# Reading a minibinder's interface with a PaaR repeat-containing protein

The target is a PaaR repeat-containing protein, or possibly one domain of it: MGNPALVAGDKINGTCPGHQVPSGSGTAPAGPLPFSAPISQGTIATVLIGGKPAAVVGSSGFNTPPHAGIVDPPFASPTSQVGRITIGSPTVLIGGQMAATTRSQAAMCATPAPACGPGVPTVLVG

The starting design is a helical minibinder of 84 residues: SWEKEFDRLMKEFEEIQKRLFLKLRKEGLSEKELEKEIEKIMKKFEKRMEKHGFPEREKKFFMKMLKILKEELKEAIEEKKKEQ

Here is the predicted structure of the unmutated complex.
Amino acid sequence: MGNPALVAGDKINGTCPGHQVPSGSGTAPAGPLPFSAPISQGTIATVLIGGKPAAVVGSSGFNTPPHAGIVDPPFASPTSQVGRITIGSPTVLIGGQMAATTRSQAAMCATPAPACGPGVPTVLVG
Amino acid sequence: SWEKEFDRLMKEFEEIQKRLFLKLRKEGLSEKELEKEIEKIMKKFEKRMEKHGFPEREKKFFMKMLKILKEELKEAIEEKKKEQ
């Protein structure tokens, strides 16, 4: 059974738990914050799927818009709020890296992310 | 800093999964071998994270990823048995 391949511009999506905001003289949990990171780095430029560079394990992007008002390091810096493909296809390598699909595991900040997509529906990876 | 070591552990995790999946396809991998390998890797990661002062959230993140990888590999082992 195959799943759509991911490419540059596909998004790592979810809700981050575990961030902190200021509270009195310390910090308190922020509650769940929406996360969406379009893949923009670490793609394989020499392999195009649907006209866009293929995504692989290690492909990443920045949360857009960034979580606002959080203070937990390193994520108080917006460029540290990274989404990244962590576990890829067990059977297909692209550019020497495991291919990313809509079923691939990803991370958002320091939390496993539940969803990546939409992918290229005409190109399925097992 | 622990942030730099975080990036290094992420890259190591990426290589570990590739190594284990390729081993499964080329030679096969039993569940006992998988459990042993994952336990060894968890201990290595725990030691390095402790040495570099990782926060608890990030320690839990890596342990969870290794548990997820273990489950993905168990599924692949079972699928290979069905192909015999």

The site is mostly loop and strand. The binder's helix 1 lies along target residues T86 to T91 and also reaches V57, G96 and M98. Its helix 3 meets the target around D72 to F75 and R103 to P112. Every structure and outcome here comes from computer prediction, with nothing measured in a lab. Each mutant is built on the running best and compared with it.

## Q17L

What happens when leucine replaces Q17 in the binder's helix 1? The predicted effect is strongly negative. The glutamine hydrogen-bonds to the backbone of target T86 and G88 while resting against I87 and M98. With leucine, the complex has no reliable modelled arrangement. Leucine's side chain cannot hydrogen-bond, so it probably leaves those backbone groups without a partner.

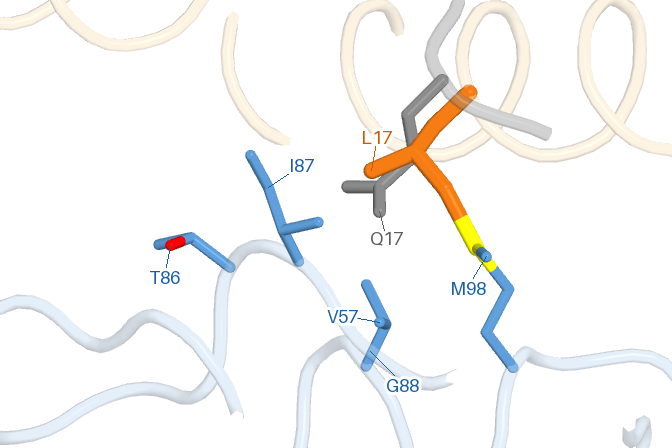
Q17L beside target T86, I87, G88 and M98, with the old side chain gray, the new one orange and target residues blue. Only one of the repeated predictions is pictured each time, with dashes for its possible hydrogen bonds; only those that persist from model to model count as bonds in the text.

## K18R+F61P

How does the binder fare with arginine at 18 and proline at 61? This pair has a strongly negative predicted effect, and the binder's placement becomes uncertain. Previously, K18 bonds to the backbone of target G96, and F61 lies against A107, A110, T111 and P112. Proline removes that broad ring and tends to break helices, making it the likelier culprit, though neither mutation is tested alone.

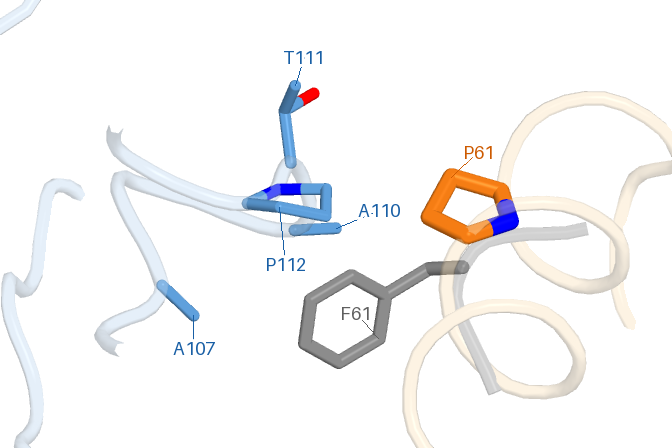
F61P with target A107, A110, T111 and P112.

## D7E

Does one extra methylene at position 7 in helix 1 matter? It does: the predicted effect is positive. Binder D7 has no consistent partner, whereas E7 forms a salt bridge with target R84. The charge is unchanged, so the longer reach is the likely explanation. D7E enters the running best.

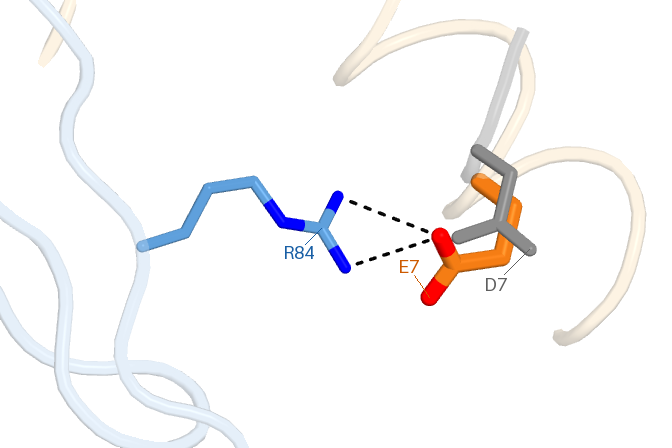
D7E with target R84.

## W2Y+I68H

What about tyrosine at 2 together with histidine at 68? The prediction is strongly negative. Binder W2 rests on target P74, and I68 on Q105 and P112. Their replacements only graze the target, and binder F21, L69 and E72 lose contact with target I87. A smaller ring and a more polar side chain may both fit less snugly, but their shares cannot be separated.

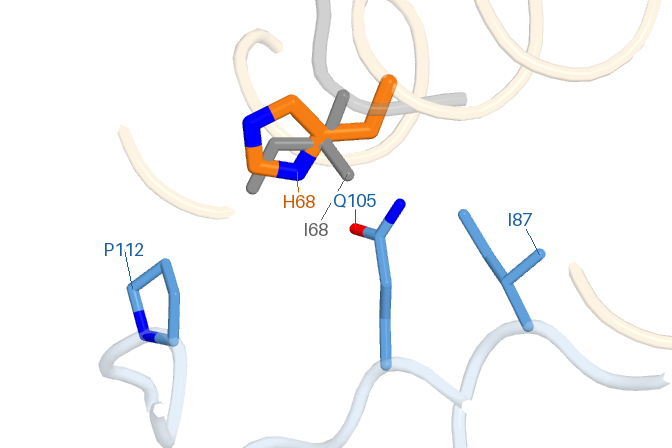
I68H with target I87, Q105 and P112.

## E14Y+K64E

Where does tyrosine at 14 plus glutamate at 64 lead? It leads to a positive predicted effect. Binder E14 touches target V57 alone, while Y14 spreads across V57, G58 and T86. In helix 3, E64 sits against target P112 just as K64 does. The ring's wider coverage is a plausible reason, although the charge reversal may also contribute. Both mutations are carried forward.

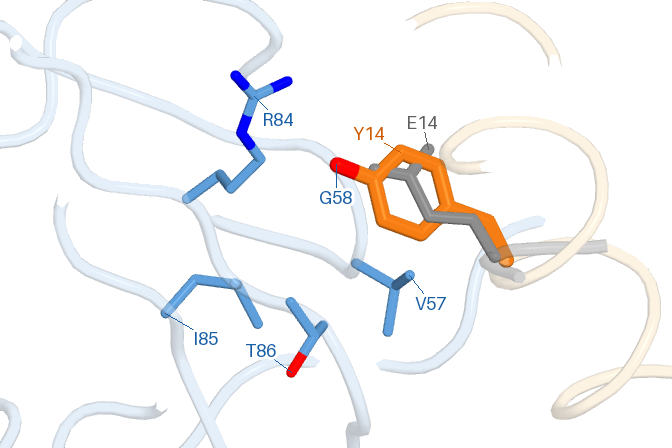
E14Y with target V57, G58, R84, I85 and T86.

## E7M+E58Q

What follows when the binder's glutamates at 7 and 58 become methionine and glutamine? The predicted effect is negative. M7 still reaches target R84 but cannot form a salt bridge. Q58 only brushes P74, F75 and A110, whereas E58 rests on A110. Losing the charge pair probably matters, though the looser contact at 58 could too.

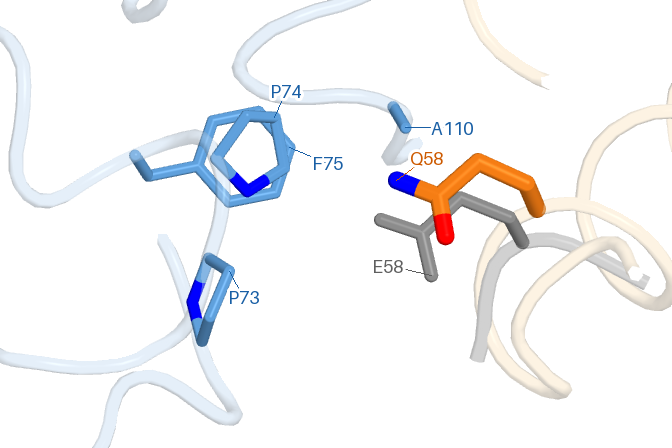
E58Q with target P73, P74, F75 and A110.

## K18G

How does glycine do at position 18 in helix 1? Its predicted effect is strongly negative, with no dependable placement for the binder. K18 bonds to the backbone of target G96 and leans on M98. Glycine has no side chain to offer either, and its flexibility may also loosen the helix.

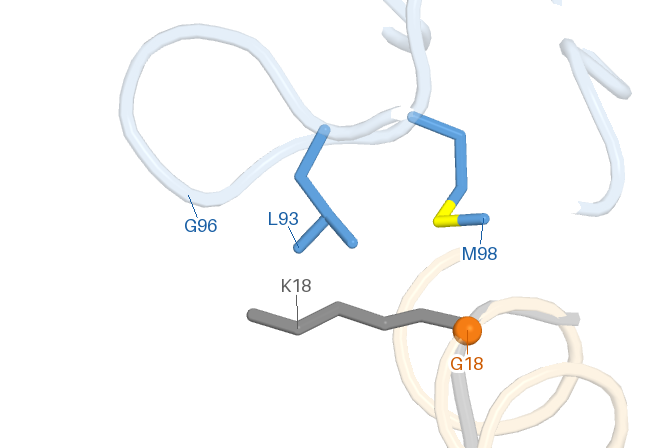
K18G laid onto the earlier design's pose, with target L93, G96 and M98.

## E7R+R57S

Suppose position 7 gains an arginine while position 57 trades one for serine: what then? The result is a strongly negative predicted effect. Binder R57 hydrogen-bonds to the backbone of target G18 and P73, pairs with D72, and lies against F75 and A110. The short serine hardly reaches this area. Meanwhile, R7 loses the salt bridge to target R84 and brings a like charge near it. Either change could be costly.

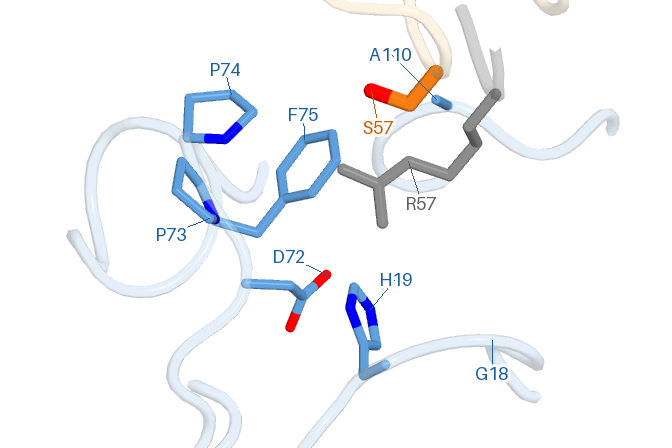
R57S with target G18, D72, P73, F75 and A110.

## R57K

What does lysine do at position 57 in helix 3? The predicted effect is negative. K57 only skims target H19, F75 and C109 to T111, with neither the D72 salt bridge nor the backbone bonds. Positive charge alone seems insufficient here. Arginine's flat guanidinium group can donate hydrogen bonds in several directions, an arrangement lysine's amine cannot copy.

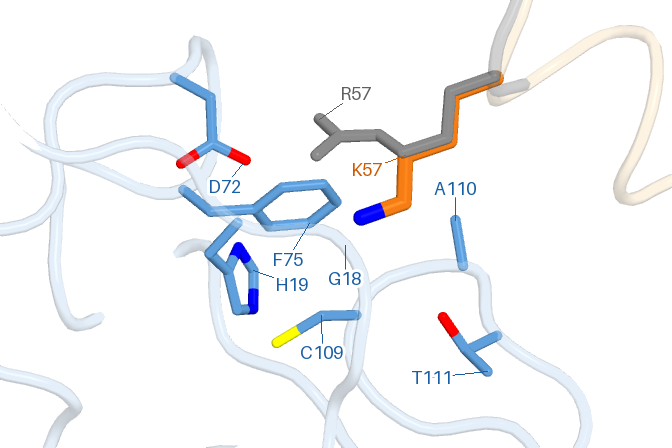
R57K with target G18, H19, D72, F75 and A110.

## F21L

How does leucine compare with phenylalanine at 21 in helix 1? The swap is negative in the prediction. F21 covers target I87 and P90, while L21 keeps P90 but exchanges I87 for M98. Binder R25 also loses its bond to the T91 backbone. Both side chains are hydrophobic, so the ring's size and shape probably suit this patch better.

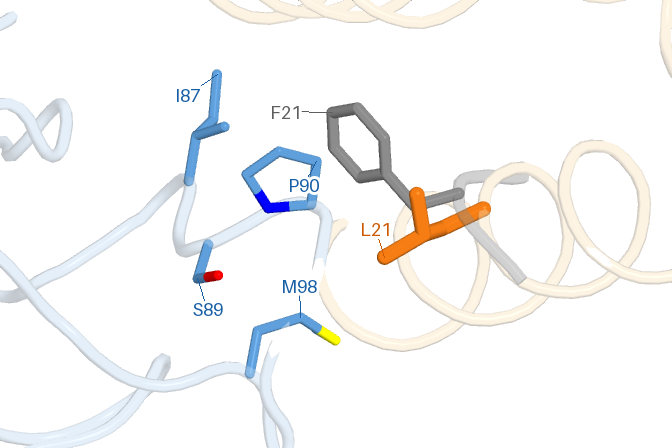
F21L with target I87, S89, P90 and M98.

## L69F

And the opposite swap, leucine to phenylalanine, at 69 in helix 3? The predicted effect is about neutral, so L69 stays. Either side chain rests on target I87. Contacts elsewhere shift in both directions, and the ring finds no new partner of its own.

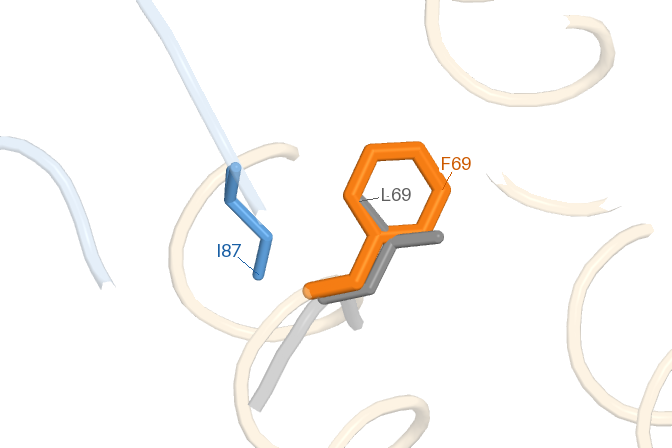
L69F with target I87.

## E7D+R57K

What comes of combining aspartate at 7 with lysine at 57, both of which preserve charge? Together they have a negative predicted effect. Binder D7 again makes no lasting contact with target R84. This time K57 keeps the D72 salt bridge and the contacts with F75 and A110, but it still lacks the backbone bonds to G18 and P73. Both positions appear to need the right geometry as well as the right charge.

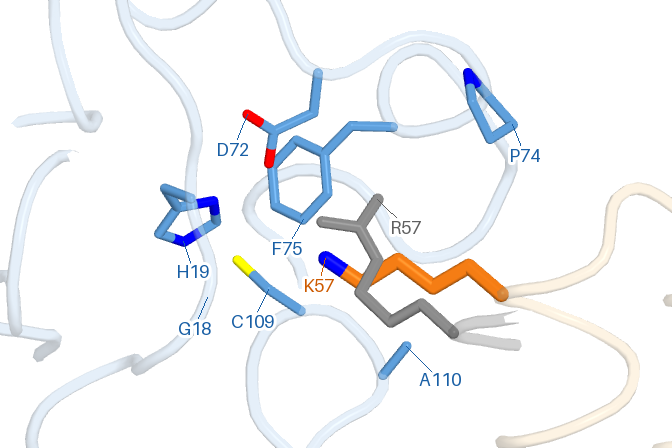
R57K with target G18, H19, D72, F75 and A110.

## F13V+K18Q

How do valine at 13 and glutamine at 18 fare in helix 1? Their predicted effect is strongly negative. Q18 preserves lysine's contacts with target G96 and M98. V13, however, scarcely reaches T86, whereas F13 covers both T86 and I87. Binder Y14, F21 and R25 also lose contacts. This points toward the missing ring, although a cost from removing lysine's charge cannot be excluded.

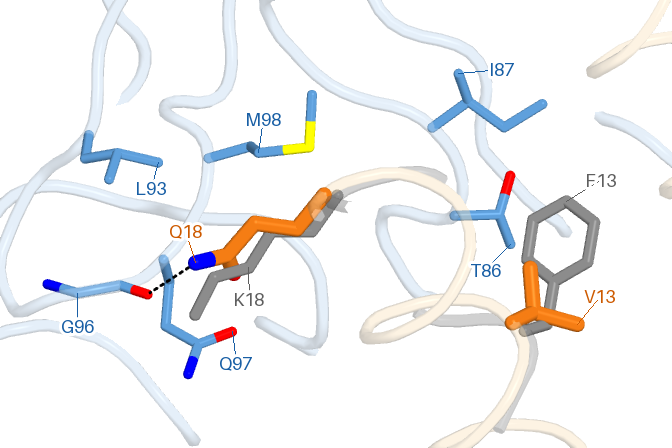
K18Q and F13V with target T86, I87, G96 and M98.

## F61L+M65Y

What if helix 3 carries leucine at 61 and tyrosine at 65? The predicted effect is strongly negative, and no trustworthy binding arrangement emerges. In the running best, F61 spans target A107 and A110 to P112, with M65 against T86. Leucine may cover too little of that surface, or tyrosine may be too bulky a replacement for the flexible methionine.

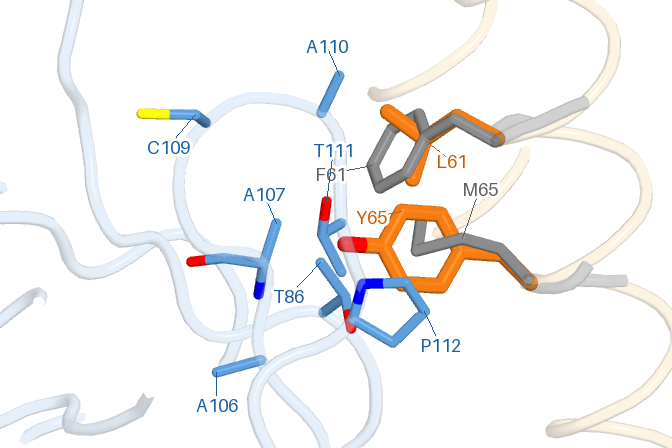
F61L and M65Y with target T86, A107, A110, T111 and P112.

## L69Y

Does tyrosine at 69 in helix 3 make a difference? Hardly any: the predicted effect is roughly neutral, and leucine is retained. Y69 lies on target I87, as leucine and phenylalanine do, and its hydroxyl gains no hydrogen bond to the target. This position seems tolerant of several large side chains.

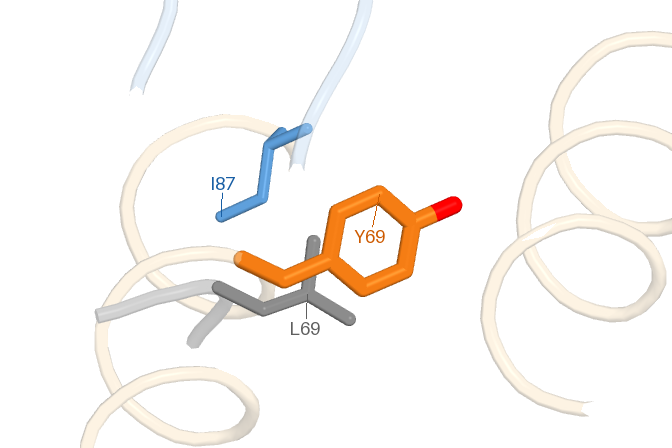
L69Y with target I87.

## Y14R

What is the effect of arginine at 14 in helix 1? It is predicted to be strongly negative. R14 hydrogen-bonds to target Q97 and the V57 backbone, but gives up tyrosine's contacts with G58 and T86. The new bonds apparently do not make up for that coverage. A positive charge in the neighbourhood of target R84 might be a further cost.

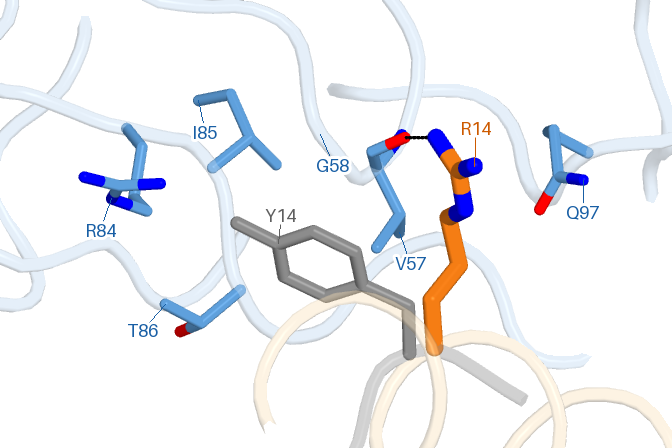
Y14R with target V57, G58, R84, T86 and Q97.

## M10F+R25Q

How does helix 1 respond to phenylalanine at 10 and glutamine at 25? The predicted effect is positive, and both join the running best. F10 rests against target R84, as M10 does. Q25 still touches T91 but loses arginine's backbone bond, while binder L22 gains contact with target L93. An aromatic face can sit well against arginine, but the contacts do not clearly explain the gain or show which mutation supplies it.

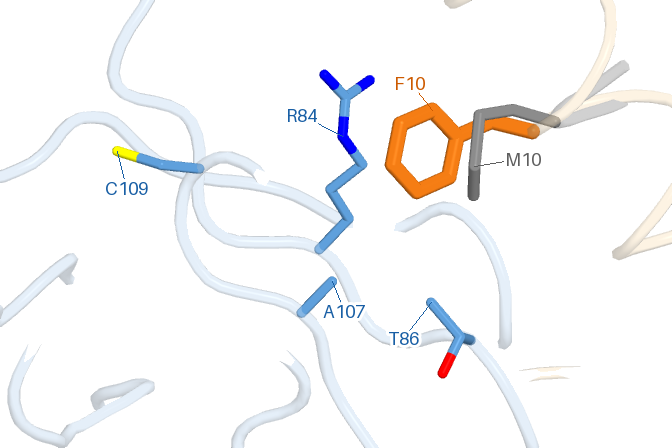
M10F with target R84, T86, A107 and C109.

## F10D+M65F

What happens with aspartate at 10 and phenylalanine at 65? The combination has a strongly negative predicted effect. D10 replaces the ring's contact with a salt bridge to target R84, but binder E7 loses its own. F65 adds A106 and A107 to methionine's contacts with T86 and P112, while binder W2 moves off P74 and Y14 leaves T86. The interface seems to be rearranged rather than reinforced, and either mutation could be responsible.

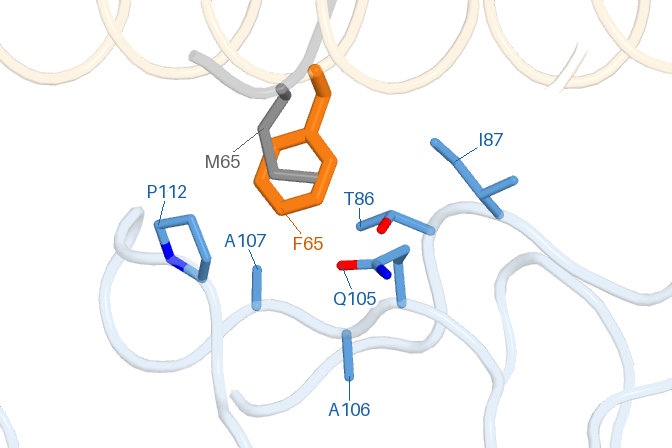
M65F with target T86, A106, A107 and P112.

## E7P+Q17I

What do proline at 7 and isoleucine at 17 do in helix 1? The predicted effect is strongly negative, leaving the binder without a well-defined position. E7 had paired with target R84, and Q17 had touched V57 and bonded to Q97 and the G88 backbone. Proline may distort the helix, while isoleucine, like leucine earlier, cannot supply glutamine's hydrogen bonds.

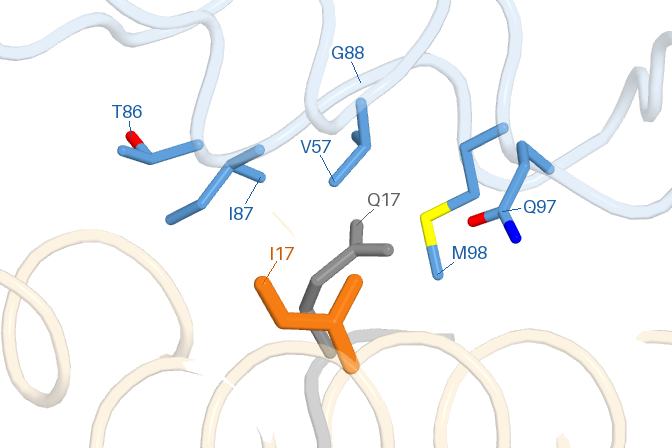
Q17I with target V57, T86, G88 and Q97.

## The resulting design and the target's preferences

The best design overall carries D7E+M10F+E14Y+R25Q+K64E: SWEKEFERLFKEFYEIQKRLFLKLQKEGLSEKELEKEIEKIMKKFEKRMEKHGFPEREKKFFMEMLKILKEELKEAIEEKKKEQ

Its predicted interface is confident and far better than the starting one.

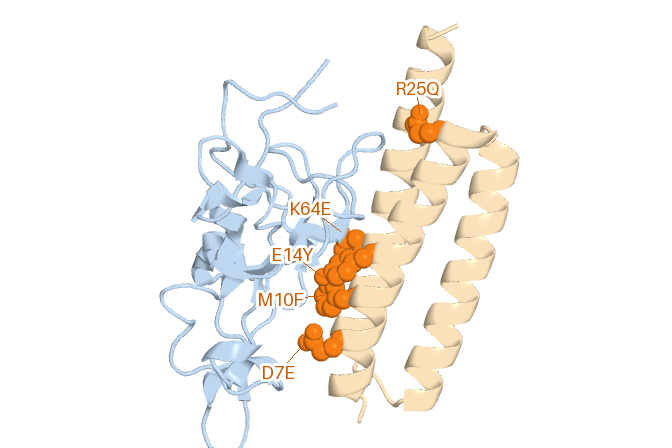
The whole final complex, with the target pale blue, the binder pale orange and side chains that differ from the start as orange spheres.

The predictions favor precise polar anchors. Binder position 7 needs glutamate's charge and reach for target R84. Position 17 suits glutamine beside the G88 backbone, and 57 suits arginine at D72 and the backbone of G18 and P73. Position 18 appears to need a long polar side chain reaching G96, with lysine the best supported.

Between these anchors, the predictions favor broad rings: binder Y14 over target V57, G58 and T86, and F21 over I87 and P90. F13 on T86 and I87, F61 on A107 and A110 to P112, and F10 on R84 also look worth keeping, although they are only changed in pairs. Position 69 accepts leucine, phenylalanine or tyrosine about equally.

The modelled results argue against glycine or proline in the contacting helices, hydrophobic replacements at 17, arginine at 14 and, less certainly, aromatic rings at 65. Keeping a charge or adding a hydrogen bond is no guarantee, since this target appears to reward side chains whose length and shape fit as well.